# A nanobody against the helical surface of ribonuclease VapC

One arginine on a helix of ribonuclease VapC, from an Actinomycetes bacterium, met all three complementarity-determining regions (CDRs) of the starting nanobody. All structures and binding effects described here were computed, not measured.

Target sequence: MLVLDTSVLVYASGADHPLREPAVRLLHDVVAARISATTTPEVLQEYAHVRARRRDRAGAFAQAERFAELLGPLTIVNTRDVLEGLRIWSQTSSLGAFDSVVAAVAISHGWEAVSSDRGFGSVAGLKWIDLAGY

Starting binder sequence: QVQLQESGGGLVQPGGSLTLSCAASGYISSKYTIGWFRQAPGKENEGVAAIRLKGGSTTYADSVKGRFTISRDNAKDTVYLRMNSLKPEDTAIYYCASGIFDLDYPSQYVYWGQGTQVTVSS

In silico complex, binder last:
Amino acid sequence: MLVLDTSVLVYASGADHPLREPAVRLLHDVVAARISATTTPEVLQEYAHVRARRRDRAGAFAQAERFAELLGPLTIVNTRDVLEGLRIWSQTSSLGAFDSVVAAVAISHGWEAVSSDRGFGSVAGLKWIDLAGY
Amino acid sequence: QVQLQESGGGLVQPGGSLTLSCAASGYISSKYTIGWFRQAPGKENEGVAAIRLKGGSTTYADSVKGRFTISRDNAKDTVYLRMNSLKPEDTAIYYCASGIFDLDYPSQYVYWGQGTQVTVSS
Repeated sequence: MLVLDTSVLVYASGADHPLREPAVRLLHDVVAARISATTTPEVLQEYAHVRARRRDRAGAFAQAERFAELLGPLTIVNTRDVLEGLRIWSQTSSLGAFDSVVAAVAISHGWEAVSSDRGFGSVAGLKWIDLAGY
Repeated sequence: QVQLQESGGGLVQPGGSLTLSCAASGYISSKYTIGWFRQAPGKENEGVAAIRLKGGSTTYADSVKGRFTISRDNAKDTVYLRMNSLKPEDTAIYYCASGIFDLDYPSQYVYWGQGTQVTVSS
């Protein structure tokens, strides 16, 4: 099972970028049932925020709703996940607090995190897939 | 492996109507979107209409809203594009494609049909 961070969603749905092709290929493999992937409601929230700044709020909602359909059922982030993520964050300088919670979710389920952020590679006990190598 | 086959193209007079069909064979996930795209001579490929296979939500390009209707026969793996009030500027090769997004970019669609010609001329 893969857990996707916001960067995957942003590159897959955005304009030309070298990371769009691997992001689109990954999501196609999910829809074709070659791989299993999910995300968190909070990733969709961050995605909608990023998309709305580049487009409009109605379009951002429509696209976030599409990702919820494609990646559902989403993984619920509970208090334990948040606190473990903040513990990771307190012990590393390479990830922000939000991404550290995504890492904690991946570790707690034995899943792999997919991201373009190399900071995921520094998290002990995390299986990280670099989006660029997908 | 999904295979898509268009049919129903042809020559029609301005103001006329035409219905295109897109038959899908092989496994197709209900999570796919089926879209119609068109390419006129010397122009970029552009999105026309799309329908999500789950829930049936539709999207249209502004240039065809009110004139074109995309629909799906749930009993058959077939998507239709009913084109009314056709204009010479609708002349193009029409492609159906399957992808994971609505009409944003053709590069985000993965499986493509071979195309069917629509010509609107007096």

Residues are numbered sequentially along each chain, not by an antibody scheme, making that target arginine Arg66. Each variant was compared with the reference, the best design up to that point.

## CDR3 and the helices bearing His28 and Arg66

Gln108→Gly removed a CDR3 side chain that hydrogen-bonded to the backbone of target Ala12. The variant was predicted to be a better binder and became the reference. The Gly108 backbone hydrogen-bonded to target His28, and binder Ser107 settled against target Arg20, although binder Asp104 lost its salt bridge to target Arg51. Glycine probably let the loop seat more closely.

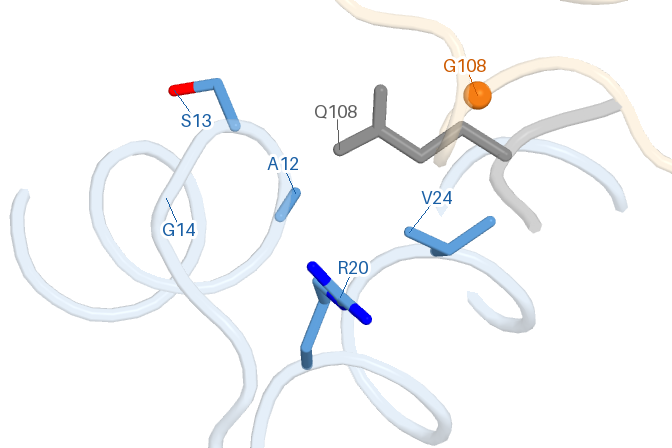
Gln108→Gly (old side chain gray, new residue orange) with target Ala12, Ser13, Gly14, Arg20 and Val24 (blue). Only one of the repeated predictions is pictured each time, with dashes for its possible hydrogen bonds; the text goes by what most predictions agree on, which may be fewer bonds.

Thr33→Ile/Gly55→Arg/Val110→Leu altered every CDR. Thr33 had hydrogen-bonded to target Arg66, Gly55 had no stable partner, and Val110 lay against target His28. This binder was predicted to outbind the reference, and all three mutations were kept. Ile33 packed against Arg66, Leu110 stayed on His28, and binder Arg55 made no lasting contact. Added nonpolar surface may have helped, but this comparison could not apportion credit.

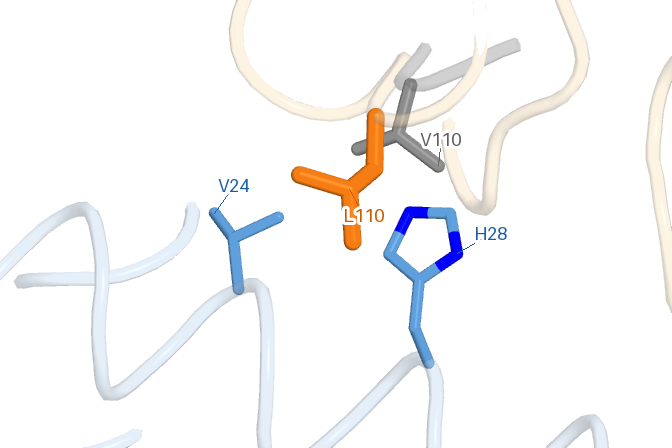
Val110→Leu with target Val24 and His28.

Tyr105→Arg replaced a CDR3 residue that touched target Ser13 and Gln63 and hydrogen-bonded to target Arg51 and Arg55. Predicted binding went down, and Tyr105 was retained. Arg105 bonded to the Ser13 backbone but sat close to Arg51, so lost ring packing and charge repulsion were plausible causes.

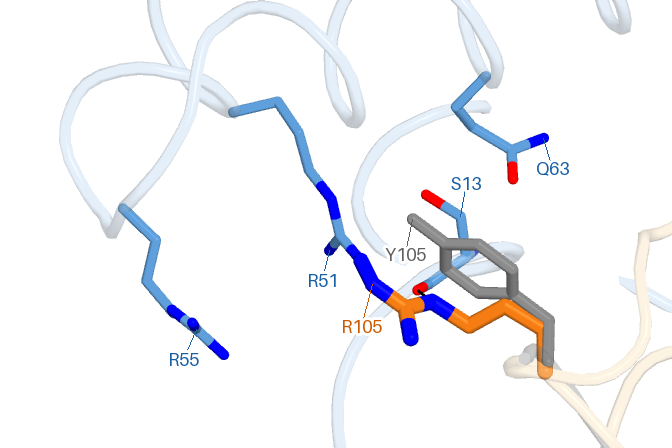
Tyr105→Arg with target Ser13, Arg51, Arg55 and Gln63.

Phe101→His changed the CDR3 ring lodged among target Ala12, Ser13, Gln63 and Phe67. According to the structural model, it greatly decreased binding, and it was discarded. The variant could not be placed reliably on the target. A smaller, more polar ring probably suited this pocket poorly.

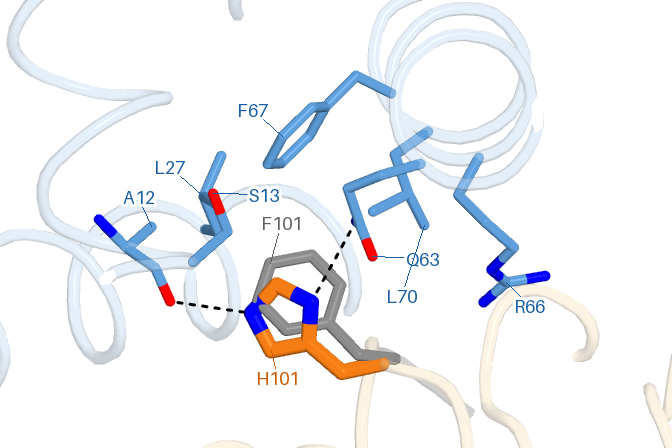
Phe101→His with target Ala12, Ser13, Gln63 and Phe67.

## CDR1 and the CDR3 backbone

Ser29→Ile removed a CDR1 hydroxyl that hydrogen-bonded to the backbone of target Val31. When it was introduced, modelled binding was sharply weakened, so Ser29 stayed. Ile29 still touched Val31 but could not form the bond, and binder Lys31 lost its own contact with Val31. The position appeared to need a small polar residue.

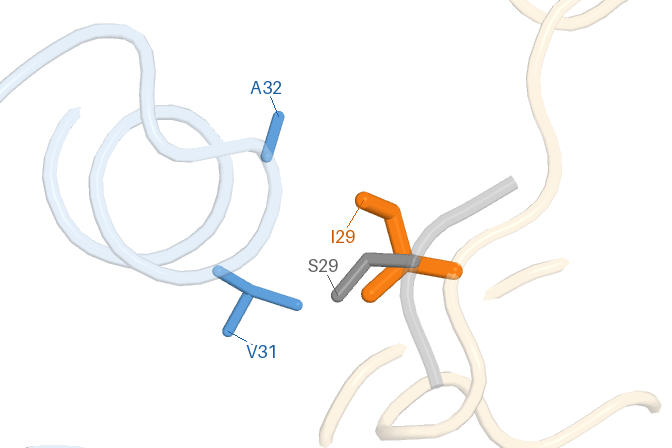
Ser29→Ile with target Val31 and Ala32.

Gly108→Pro altered the residue whose backbone bonded to target His28. Introduced into the reference, it produced a large predicted loss in binding and was dropped. Pro108 only grazed target Val24, and both the His28 bond and the contact of binder Ser107 with target Arg20 disappeared. Proline, which is rigid and lacks an amide hydrogen, probably disrupted the loop's fit.

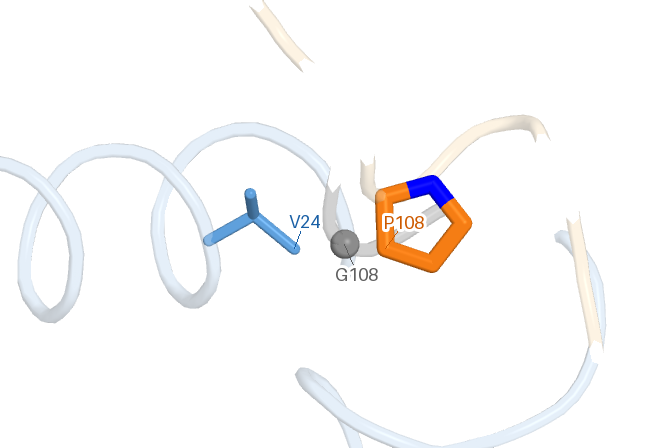
Gly108→Pro with target Val24.

Ile33→Thr restored the starting residue where isoleucine rested on target Arg66. The variant was predicted to be a worse binder and was not kept. Thr33 regained its hydrogen bond, and binder Arg52 again packed against Arg66. This isolated reversion suggested that nonpolar contact with the long arginine side chain was worth more than the bond.

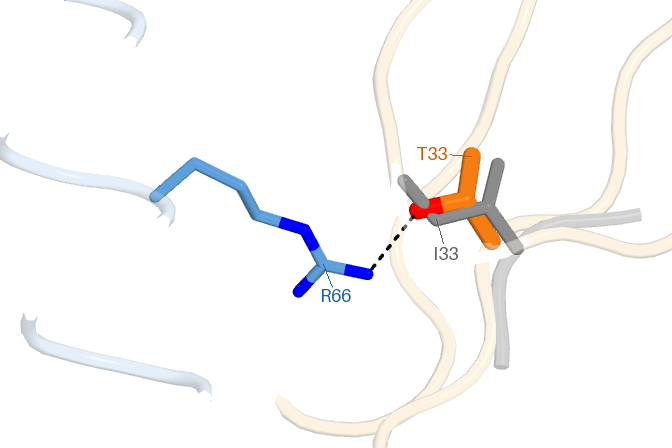
Ile33→Thr with target Arg66.

Tyr27→Gly removed a CDR1 ring that leaned on target Ala32. This binder roughly matched the reference in predicted binding and did not replace it. Gly27 had no stable target contact, implying that the Ala32 contact contributed little.

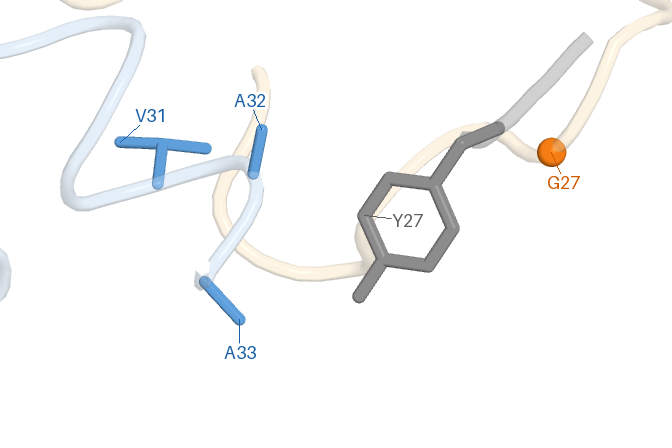
Tyr27→Gly with target Val31, Ala32 and Ala33.

## The Phe67 pocket and nearby charged residues

Arg52→Lys/Phe101→Leu/Tyr111→Trp changed CDR2 and CDR3 together. Arg52 had paired with target Glu69 close to target Arg66, Phe101 had occupied its pocket, and Tyr111 had touched target His28. Computed binding fell steeply, and the set was rejected. Lys52 kept the salt bridge, but Leu101 reached only target Phe67 and Trp111 had no persistent partner. An underfilled pocket would agree with the histidine result, although no mutation was isolated.

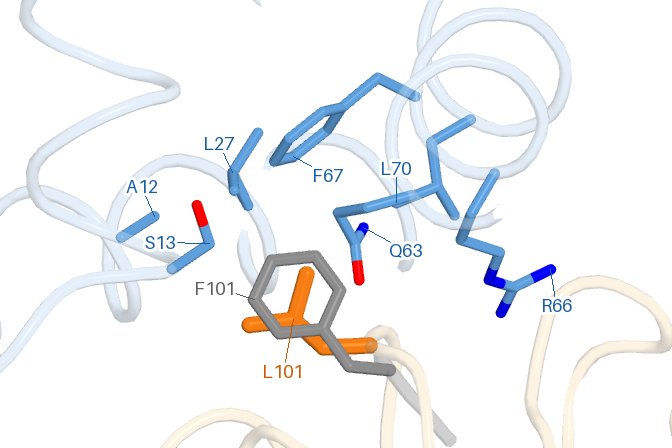
Phe101→Leu with target Ala12, Ser13, Gln63 and Phe67.

Asp104→Tyr replaced a CDR3 carboxylate then paired with target Arg55. In the structural model it decreased binding, so Asp104 remained. Tyr104 found no stable contact, suggesting that negative charge suited this basic patch better than an aromatic ring.

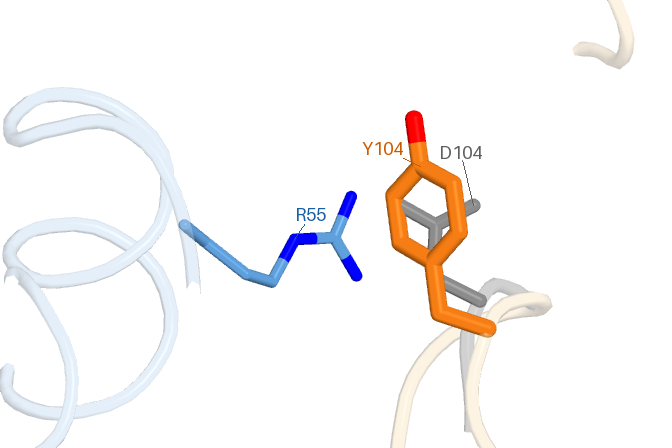
Asp104→Tyr with target Arg55.

## The surface from Arg20 to Ala32

Lys31→Ala/Ile33→Thr/Leu110→Tyr spanned CDR1 and CDR3. Lys31 had touched target Val31 and hydrogen-bonded with target Arg66 and Leu70, while Ile33 lay on Arg66 and Leu110 on target His28. With these mutations, predicted binding was greatly weakened, and none was kept. Ala31 merely brushed Val31, Thr33 bonded to Arg66, and Tyr110 stayed against His28, which gained a bond to binder Tyr32 but lost that to binder Gly108. Thr33 had been unfavorable alone; the other mutations' shares were unresolved.

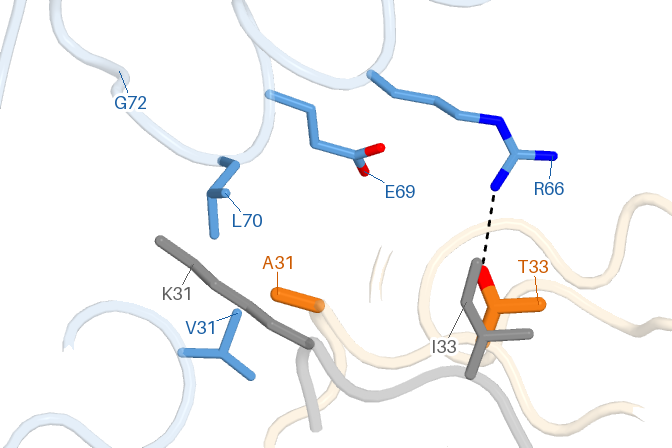
Lys31→Ala/Ile33→Thr with target Val31, Arg66, Glu69, Leu70 and Gly72.

Tyr27→Leu put an aliphatic side chain in place of the ring beside target Ala32. It produced essentially no net change in predicted binding, and Tyr27 stayed. Like glycine, the leucine made no lasting contact, consistent with a tolerant peripheral position.

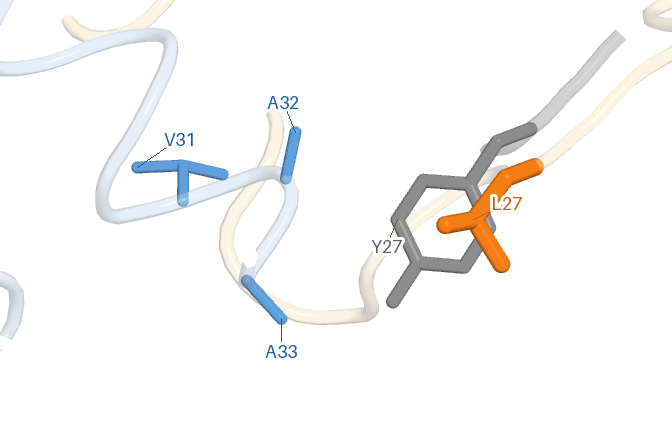
Tyr27→Leu with target Val31, Ala32 and Ala33.

Gly108→Ile added a branched side chain where the binder backbone bonded to target His28. The variant was predicted to be a much worse binder and was discarded. Ile108 kept that bond and packed against target Val24, but binder Ser107 left target Arg20 and binder Tyr27 left target Ala32. With glutamine and proline also inferior, the loop probably needed glycine's small size or backbone freedom.

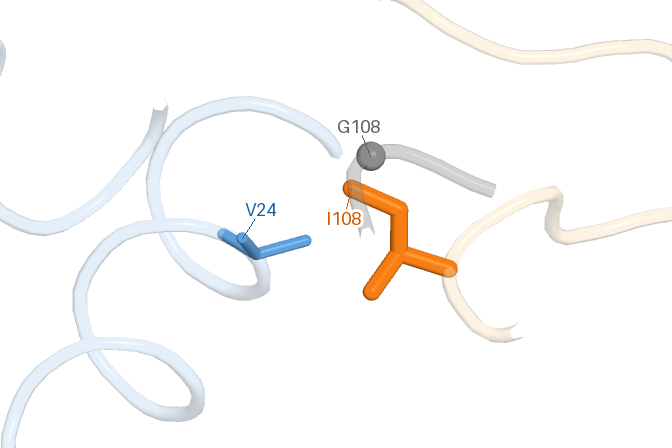
Gly108→Ile with target Val24.

Ser107→Phe enlarged the CDR3 residue lying against target Arg20. This binder was predicted to outbind the reference and replaced it. Phe107 kept the Arg20 contact and also reached target Ser13, its broad ring probably covering surface that serine had left exposed.

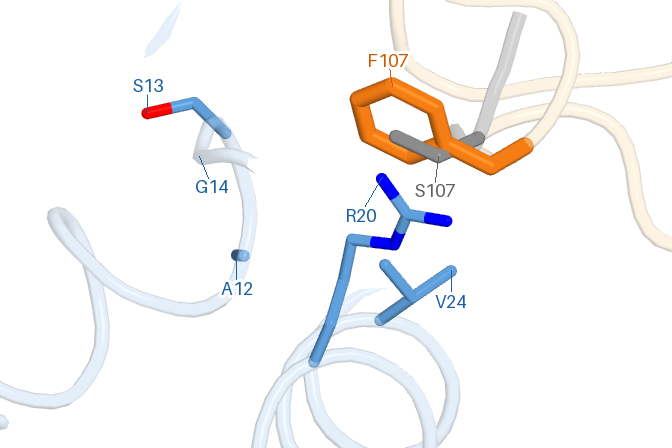
Ser107→Phe with target Ala12, Ser13, Gly14, Arg20 and Val24.

Ile100→Val/Phe107→Ser/Leu110→Phe lay wholly in CDR3. Ile100 had touched target Leu27, His28 and Val31, Phe107 target Ser13 and Arg20, and Leu110 target Val24 and His28. Predicted binding went far down, and the reference stood. Val100 lost Leu27 and His28 but kept its backbone bond to target Arg66, while Ser107 made only glancing contacts. Phe110 retained leucine's partners, yet binder Gly108 lost its bond to His28. Reduced packing probably contributed, though only position 107 had been compared alone.

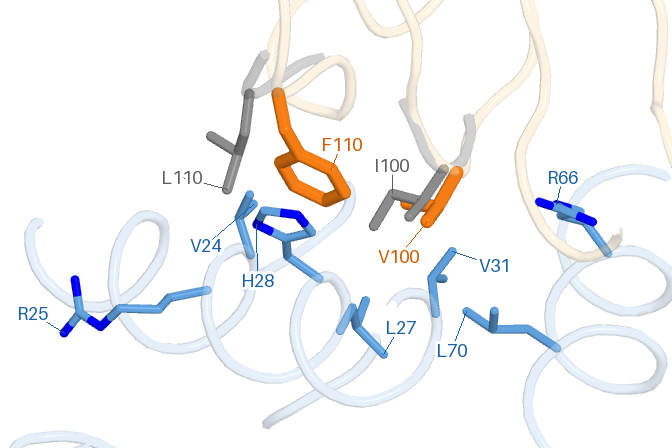
Ile100→Val/Leu110→Phe with target Val24, Leu27, His28, Val31 and Arg66.

## CDR2 and the target glutamates

Arg52→Asn/Ser98→Phe/Asp104→Glu combined one CDR2 and two CDR3 mutations. Arg52 had bridged to target Glu69 beside the like-charged target Arg66, Ser98 had grazed target His28, and Asp104 by then had no stable partner. According to the structural model, the set increased binding, and it was adopted. Asn52 hydrogen-bonded to Glu69, whereas Phe98 and Glu104 only skimmed target His28 and Arg55, respectively. The binder's own Arg55 gained a salt bridge to target Glu65, and binder Ile100 lost contact with target Val31. Relief of repulsion near Arg66 was a plausible explanation, but it was not isolated.

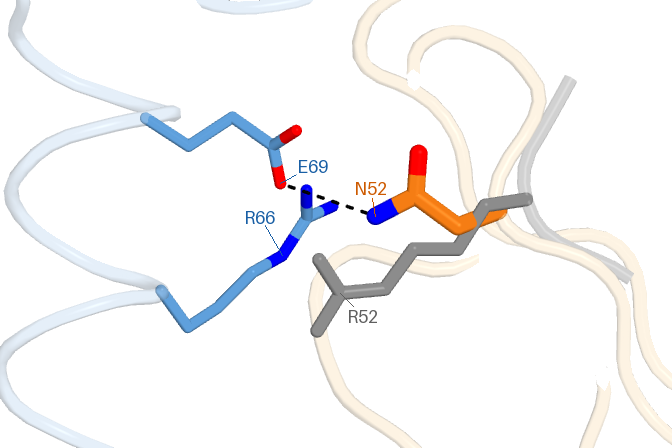
Arg52→Asn with target Arg66 and Glu69.

## The interface as a whole

That variant was the best overall, with a confidently modelled interface and far better predicted binding than the start. It carried Thr33→Ile/Arg52→Asn/Gly55→Arg/Ser98→Phe/Asp104→Glu/Ser107→Phe/Gln108→Gly/Val110→Leu.

Final binder sequence: QVQLQESGGGLVQPGGSLTLSCAASGYISSKYIIGWFRQAPGKENEGVAAINLKRGSTTYADSVKGRFTISRDNAKDTVYLRMNSLKPEDTAIYYCAFGIFDLEYPFGYLYWGQGTQVTVSS

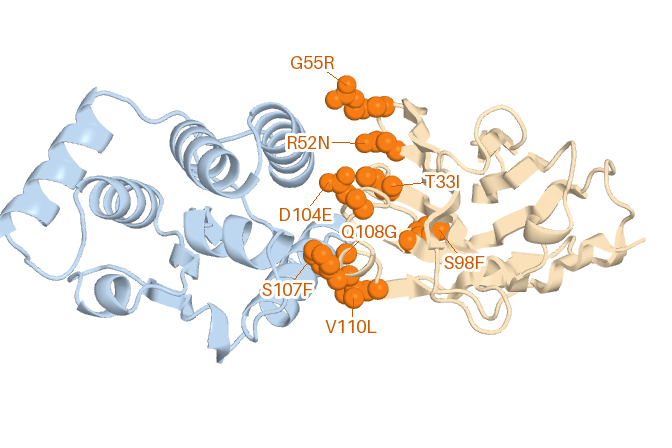
The final complex, with the target pale blue, the binder pale orange and side chains that differ from the start as orange spheres.

In CDR3, the predictions favored aromatic residues and a close-fitting backbone: Phe101 in the pocket at target Phe67, Tyr105 beside target Arg51, Phe107 over target Ser13 and Arg20, and Gly108 at target His28. In CDR1, they favored a small hydroxyl-bearing residue at position 29 and an aliphatic one at 33, against target Arg66. Support for Lys31, aliphatic Ile100 and Leu110, neutral Asn52 and binder Arg55 came only from combined mutations, while position 27 mattered little. The predictions disfavored smaller or more polar residues at 101, positive charge at 105, tyrosine in place of an acid at 104, nonpolar bulk at 29 and every alternative to glycine tried at 108.